Side-chain swaps in a nanobody against a bacterial S4 domain

The nanobody covers a mixed surface of helix, strand and loop on its target, a bacterial RNA-binding S4 domain protein. The site includes a hydrophobic patch, several glycines, two acidic side chains and an arginine. Nothing described here has been made or assayed, and both the structures and the binding effects are computed.

Target sequence: MTNQLLNDQQTTIKLAQFLKWKGLVRTGGEAKLRIQGGEVFVNGILETRRGRKLITGDQVTIDYETYEVQL

Starting nanobody: DVQLVESGGGLVQPGGSLRLSCAASGFTSSILGMGWFRQAPGKEREFIGAIVVRSGHTFYAVSVKGRFTISRDNSKNTLYLQMNSLRPEDTAVYYCAAWVRDEEPDERANTYWGQGTLVTVSS

Backbone model:
């Protein structure tokens, strides 16, 4: 028996981890520089915190593209 | 003190064009980004588009992409919204927003809003 059903409500990813996971930045240092530099928006609002928690349905914009979070 | 002042709103016919301006003043910290939102009567505020100040990159909501263009004049610290091919559903109060790094230790960005300028698209 898996724990998946008991933990479905706990699925989040931090903004910096999401950018690395999607291959949009190569390193945590790059994520830090770009996020703290005001280059990243979440749901149309500029986000400067690397640890911003994202859930399914959130929209992350970097450069010219928007990426939907699907966890 | 910190001010965002929108101008350029008015009445325009469908298919027409209008250019909005937003003059920013009084900011002591660097502005990280600026953008436009709109609010039609009885609806929630809708994101239109924004510019990243460091890179000059812009992006837009799907509803306005291809019709609206954001630009910024660094020398005047002024944000523009060029609106083309206007439709009656573009009728709203348009708000300028600026994102500024918080001087507090939590590293959050503060959002500042203008008072809005009314755009009416009507035959």

Numbering is sequential along each chain and follows no antibody scheme. Every swap is in the nanobody and is made on the template, meaning the best design so far.

Round 1 combines T58A in CDR2 with R108P in CDR3. Thr58 grazes target Tyr64, while Arg108 lies against target Arg49. The predicted effect on binding, judged against the template, is an improvement, and both swaps are kept. Ala58 still grazes Tyr64 and Pro108 rests on Arg49, though nanobody Glu107 loses its hydrogen bond to target Gln36. Relief of repulsion between the arginines is a plausible reason, but neither swap is tested alone.

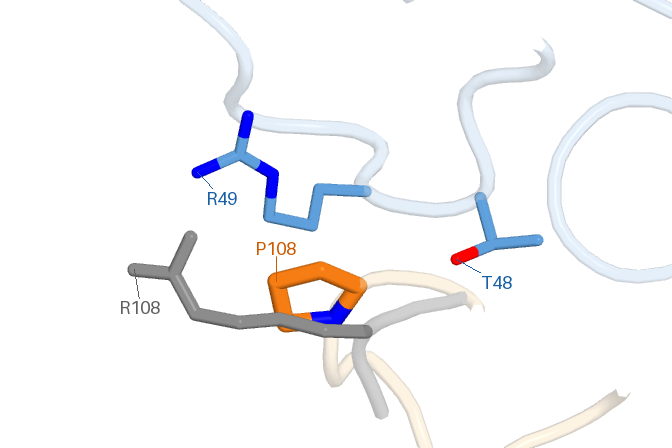
R108P beside target Thr48 and Arg49, with the old side chain gray, the new one orange and target residues blue. Here and below, any dashes link polar atoms that lie close in one sampled model; only those that persist from model to model count as bonds in the text.

Round 2 makes A50S in CDR2, where Ala50 sits against target Phe41. The variant is predicted to be strongly affinity-lowering and is dropped. No reliable bound structure emerges. A hydroxyl may be costly to bury against an aromatic ring without a hydrogen-bond partner.

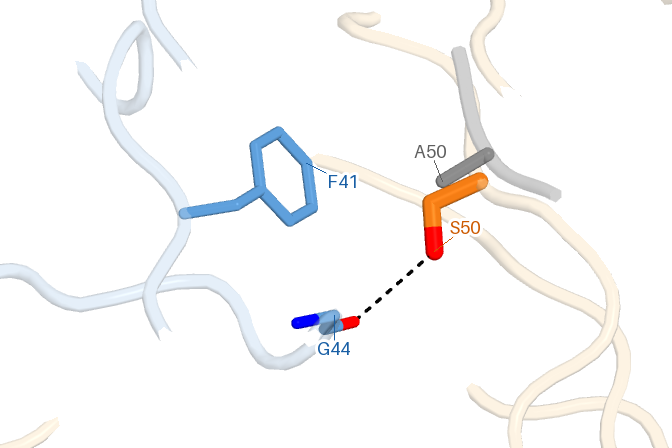
A50S with target Phe41 and Gly44.

Round 3 pairs R54W and F59Y in CDR2. Arg54 lies along target Gly37 and Glu39, forming a salt bridge with the latter, and Phe59 contacts target Phe41 and Thr61. Relative to the template, the pair is expected to bind far worse and is discarded. Its placement on the target is uncertain. Either the missing positive charge or the added hydroxyl could be responsible.

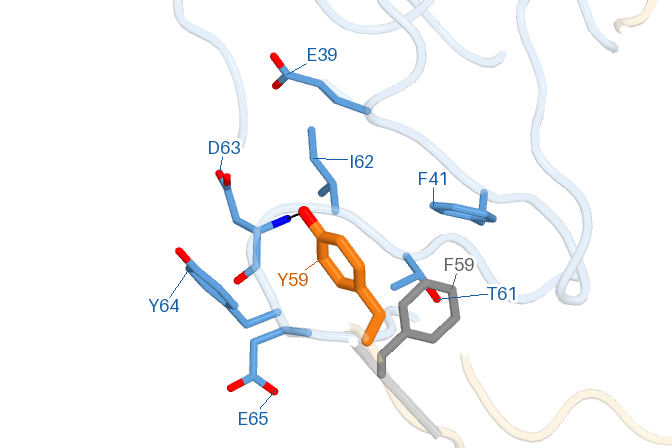
F59Y with target Phe41, Thr61 and nearby residues.

Round 4 tries R54N alone, replacing the arginine that meets target Gly37 and Glu39. The modelled interaction suffers badly, so the template stands. Asn54 only brushes Gly37, and the salt bridge is gone. A short, neutral amide apparently cannot supply the reach and charge of arginine.

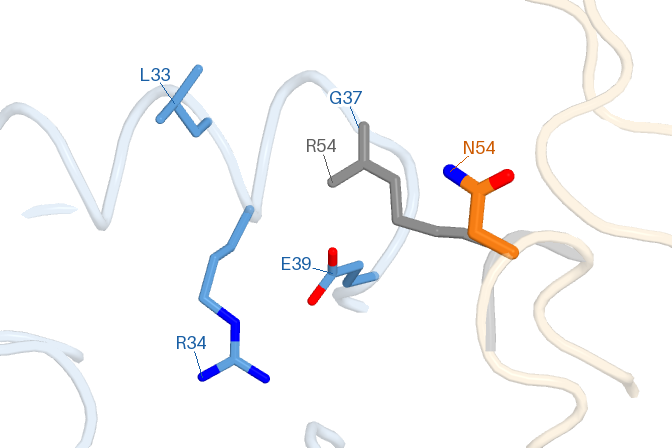
R54N with target Leu33, Arg34, Gly37 and Glu39.

Round 5 combines W99S and P108W in CDR3. Trp99 covers target Phe41, Ile45 and Leu46, and Pro108 touches target Arg49. The computed effect on binding is a large reduction, and neither swap is kept. The variant has no dependable pose. Serine would leave much of the hydrophobic patch uncovered, although the bulk added at 108 may also matter.

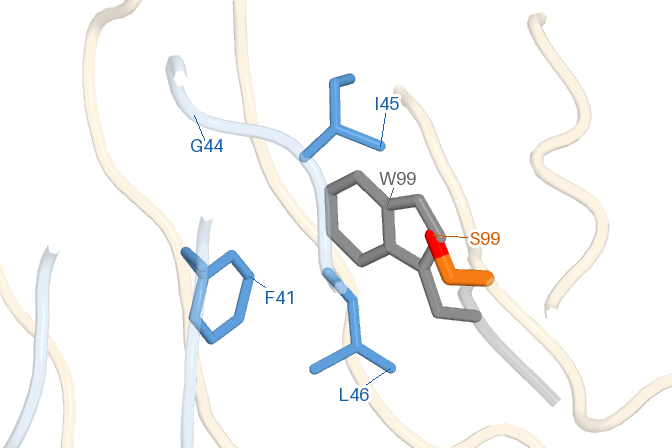
W99S with target Phe41, Gly44, Ile45 and Leu46.

Round 6 makes V52S in CDR2, where Val52 leans on target Glu39. The variant is predicted to be affinity-enhancing and becomes the template. Ser52 hydrogen-bonds to the backbone of target Gly38 and touches Phe41. Nearby, nanobody Ser55 now meets Glu39, and nanobody His57 gains a hydrogen bond to target Asp63. A small polar group probably suits this exposed backbone better than a branched hydrocarbon does, and may let the loop settle closer.

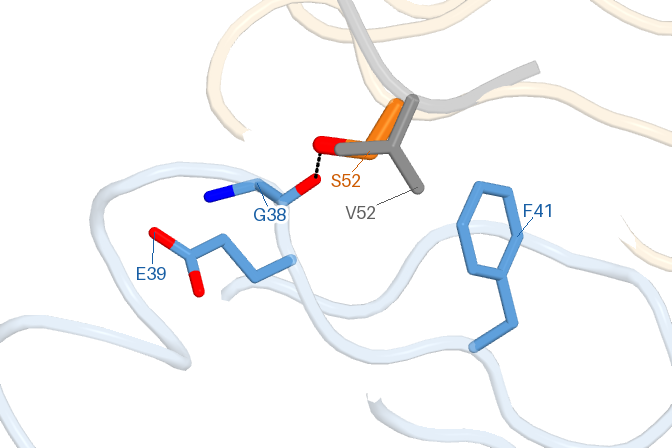
V52S with target Gly38, Glu39 and Phe41.

Round 7 tries R54L. In this template, Arg54 hydrogen-bonds to the backbone of target Leu33 as well as touching Gly37 and pairing with Glu39. The variant is expected to bind far worse and is set aside. It cannot be placed with confidence. Leucine offers hydrocarbon bulk but neither charge nor a side-chain hydrogen-bond donor, which suggests that packing alone is insufficient here.

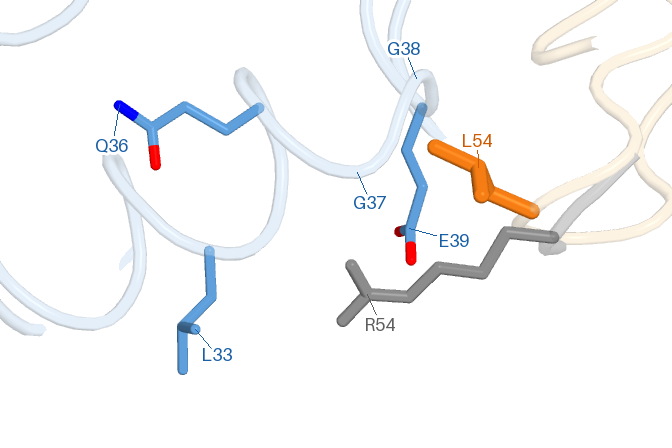
R54L, overlaid on the earlier design's pose, with target Leu33 and Gln36 through Glu39.

Round 8 makes S55L in CDR2, where Ser55 touches target Glu39. The predicted interaction suffers heavily, and serine stays. Leu55 keeps the Glu39 contact and adds packing and a backbone hydrogen bond with target Tyr64. However, nanobody His57 loses its packing on target Asp63 and its hydrogen bonds to Asp63 and Tyr64. The larger residue seems to gain its contacts at the expense of a more valuable neighbour.

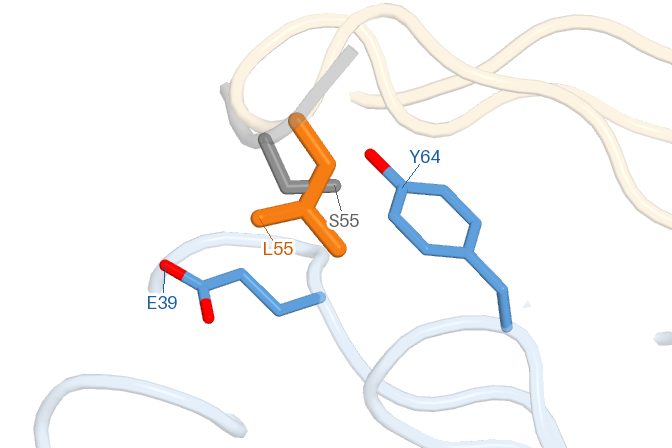
S55L with target Glu39 and Tyr64.

Round 9 tries W99F, changing the ring that spans target Phe41, Ile45 and Leu46. The modelled effect on binding is a large reduction, so tryptophan remains. No trustworthy complex results. Aromatic character alone appears inadequate, perhaps because the patch needs the broader face of an indole.

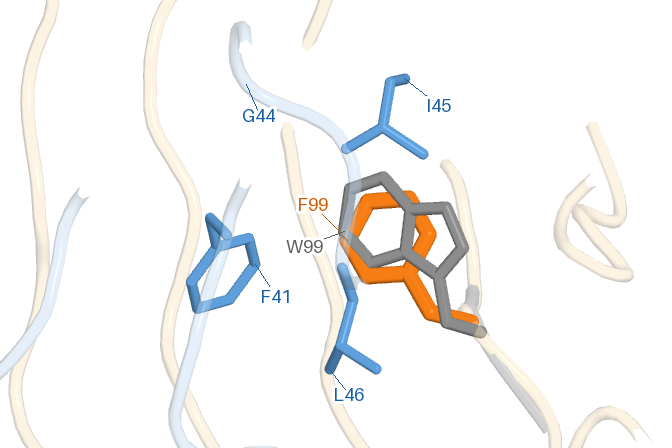
W99F, overlaid on the earlier design's pose, with target Phe41, Gly44, Ile45 and Leu46.

Round 10 pairs A50G with R101V. Ala50 contacts target Phe41, and Arg101 in CDR3 hydrogen-bonds to the backbone of target Gln36. The variant is computed to be strongly affinity-lowering and is dropped. Its binding geometry is unresolved. Glycine removes a packing methyl and valine removes a side-chain donor, so either or both could explain the loss.

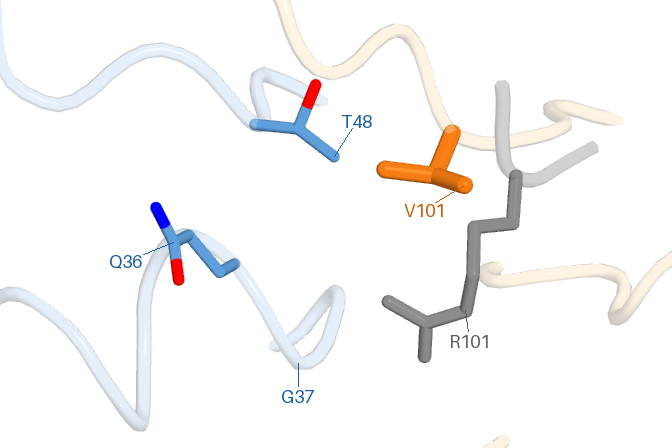
R101V, overlaid on the earlier design's pose, with target Gln36, Gly37 and Thr48.

Round 11 makes A50L, enlarging the side chain that faces target Phe41. Relative to the template, it is predicted to bind far worse, and alanine is retained. There is no convincing docked structure. Leucine is probably too large, and together with the serine result this points to a tight, nonpolar space.

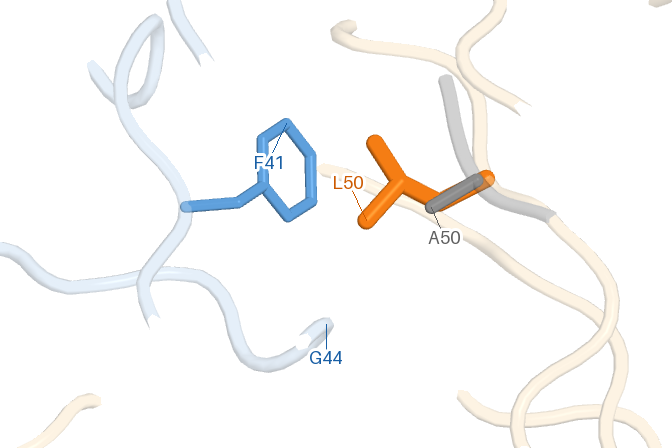
A50L, overlaid on the earlier design's pose, with target Phe41 and Gly44.

Round 12 tries R54S at the arginine that engages target Leu33, Gly37 and Glu39. The computed interaction suffers greatly, and the template is unchanged. Ser54 hydrogen-bonds to the Gly37 backbone, which apparently does not repay the loss of the salt bridge and the Leu33 bond.

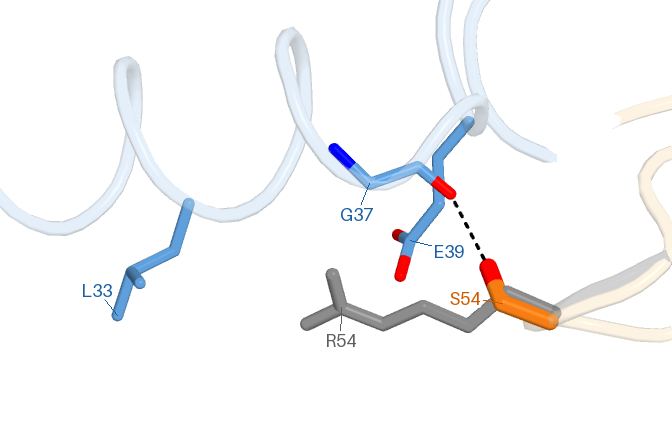
R54S with target Leu33, Gly37 and Glu39.

Round 13 combines L32T in CDR1 with R54E. Leu32 rests on target Leu46, while Arg54 reaches target Leu33, Gly37 and Glu39. The predicted effect on binding is a large reduction, and both swaps are discarded. No bound arrangement is well supported. Glu54 would likely repel Glu39, and threonine offers Leu46 less hydrophobic surface, but their contributions cannot be separated.

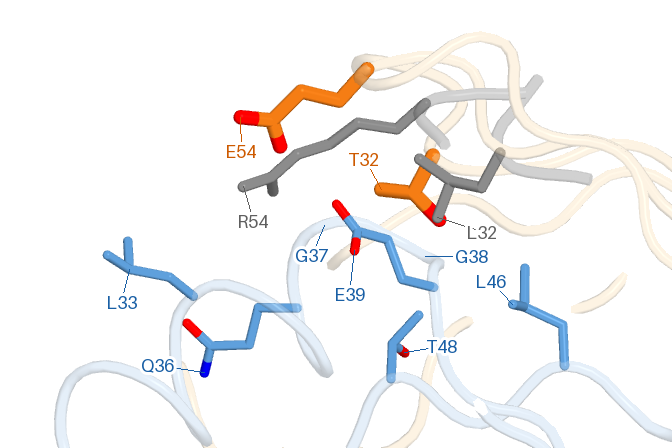
R54E and L32T with target Leu33, Gly37, Glu39, Leu46 and nearby residues.

Round 14 makes E104D in CDR3, where Glu104 has no lasting contact with the target. The variant is predicted to be affinity-enhancing and becomes the template. Asp104 makes no consistent contact either, and nanobody Glu107 and Ala109 lose their backbone hydrogen bonds to target Thr48. The contacts do not explain the gain.

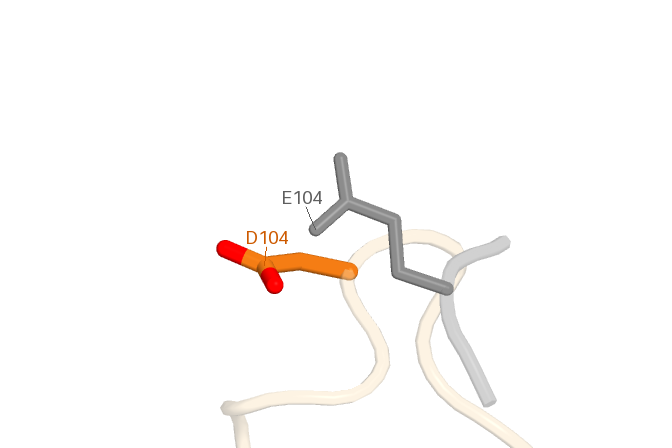
E104D, with no target residue near enough to be drawn.

Round 15 tries S52K. Ser52 bonds to the backbone of target Gly38 and touches Phe41. Relative to the template, the variant is expected to bind far worse and is not kept. Its position on the target is unclear. Lysine may simply be too long for a space that accepts valine and favors serine, despite the acidic residues nearby.

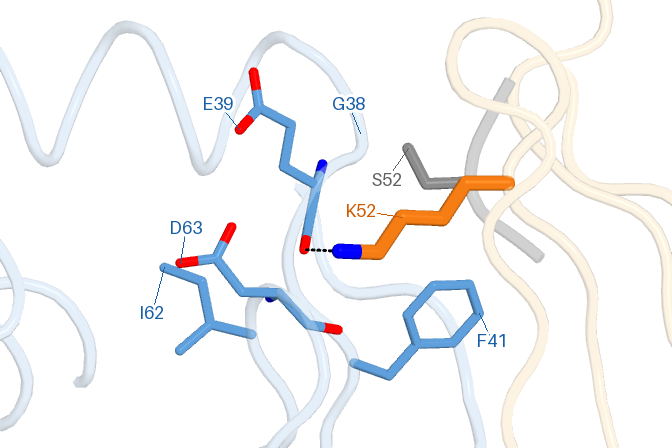
S52K with target Gly38, Glu39, Phe41, Ile62 and Asp63.

Round 16 makes S55H at the serine lying against target Glu39. The modelled interaction suffers severely, so the template stands. His55 still touches Glu39, but nanobody Ser52 loses contact with target Phe41 and nanobody His57 loses its bond to target Asp63. As with leucine, extra bulk at 55 seems to disturb the surrounding loop.

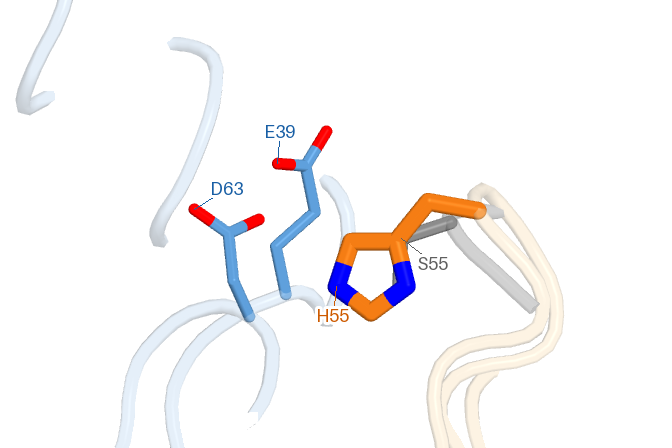
S55H with target Glu39 and Asp63.

Round 17 applies R54S to the template that now carries Asp104, where Arg54 still engages target Leu33, Gly37 and Glu39. The predicted effect on binding is a reduction, and arginine stays. This time Ser54 hydrogen-bonds to Glu39, probably only a partial substitute for a salt bridge.

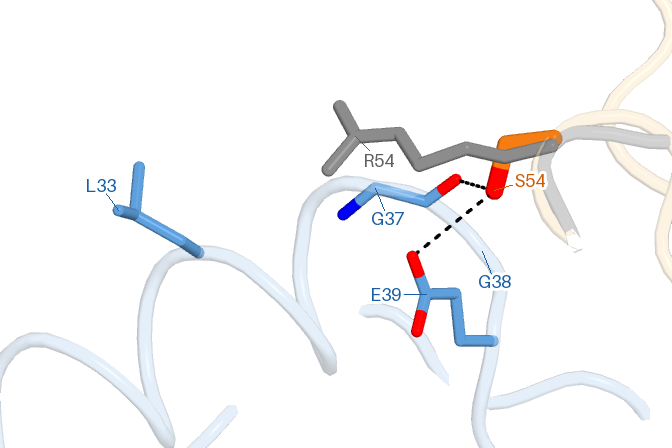
R54S with target Leu33, Gly37, Gly38 and Glu39.

The best design of the series is the round 14 template, carrying V52S, T58A, E104D and R108P. It is predicted to bind far better than the start, and its interface is modelled with confidence.

Final nanobody: DVQLVESGGGLVQPGGSLRLSCAASGFTSSILGMGWFRQAPGKEREFIGAISVRSGHAFYAVSVKGRFTISRDNSKNTLYLQMNSLRPEDTAVYYCAAWVRDEDPDEPANTYWGQGTLVTVSS

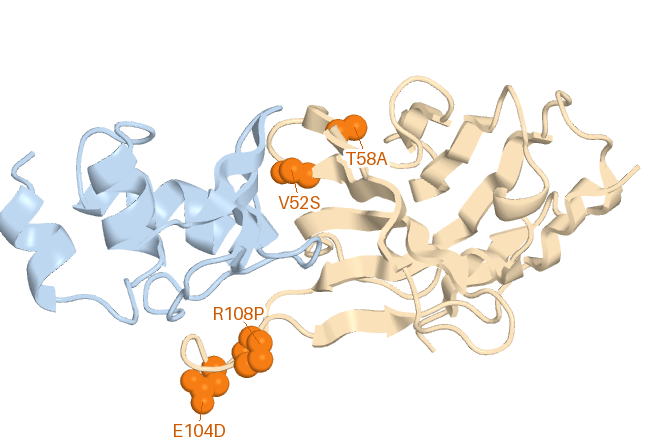
The final complex, with the target pale blue, the nanobody pale orange and side chains that differ from the start as orange spheres.

For this target, the predictions favor a binder that covers the hydrophobic patch closely. Nanobody Trp99 supplies a broad ring over target Phe41, Ile45 and Leu46, and Ala50 fits a small nonpolar group against Phe41. Nanobody Leu32, Phe47 and Phe59 add packing, and Arg101 bonds to the target's Gln36 backbone, though none of these is varied alone.

Along the polar part of the site, the predictions favor a long, positive arginine at nanobody position 54 to pair with target Glu39, and a serine at 52 to bond with the target's Gly38 backbone. A small residue at 55 appears to leave His57 free to engage target Asp63 and Tyor64. They disfavor a smaller ring at 99, a polar or large residue at 50, bulk at 52 or 55, and every replacement tried for Arg54. More tentatively, they also disfavor a positive charge facing target Arg49.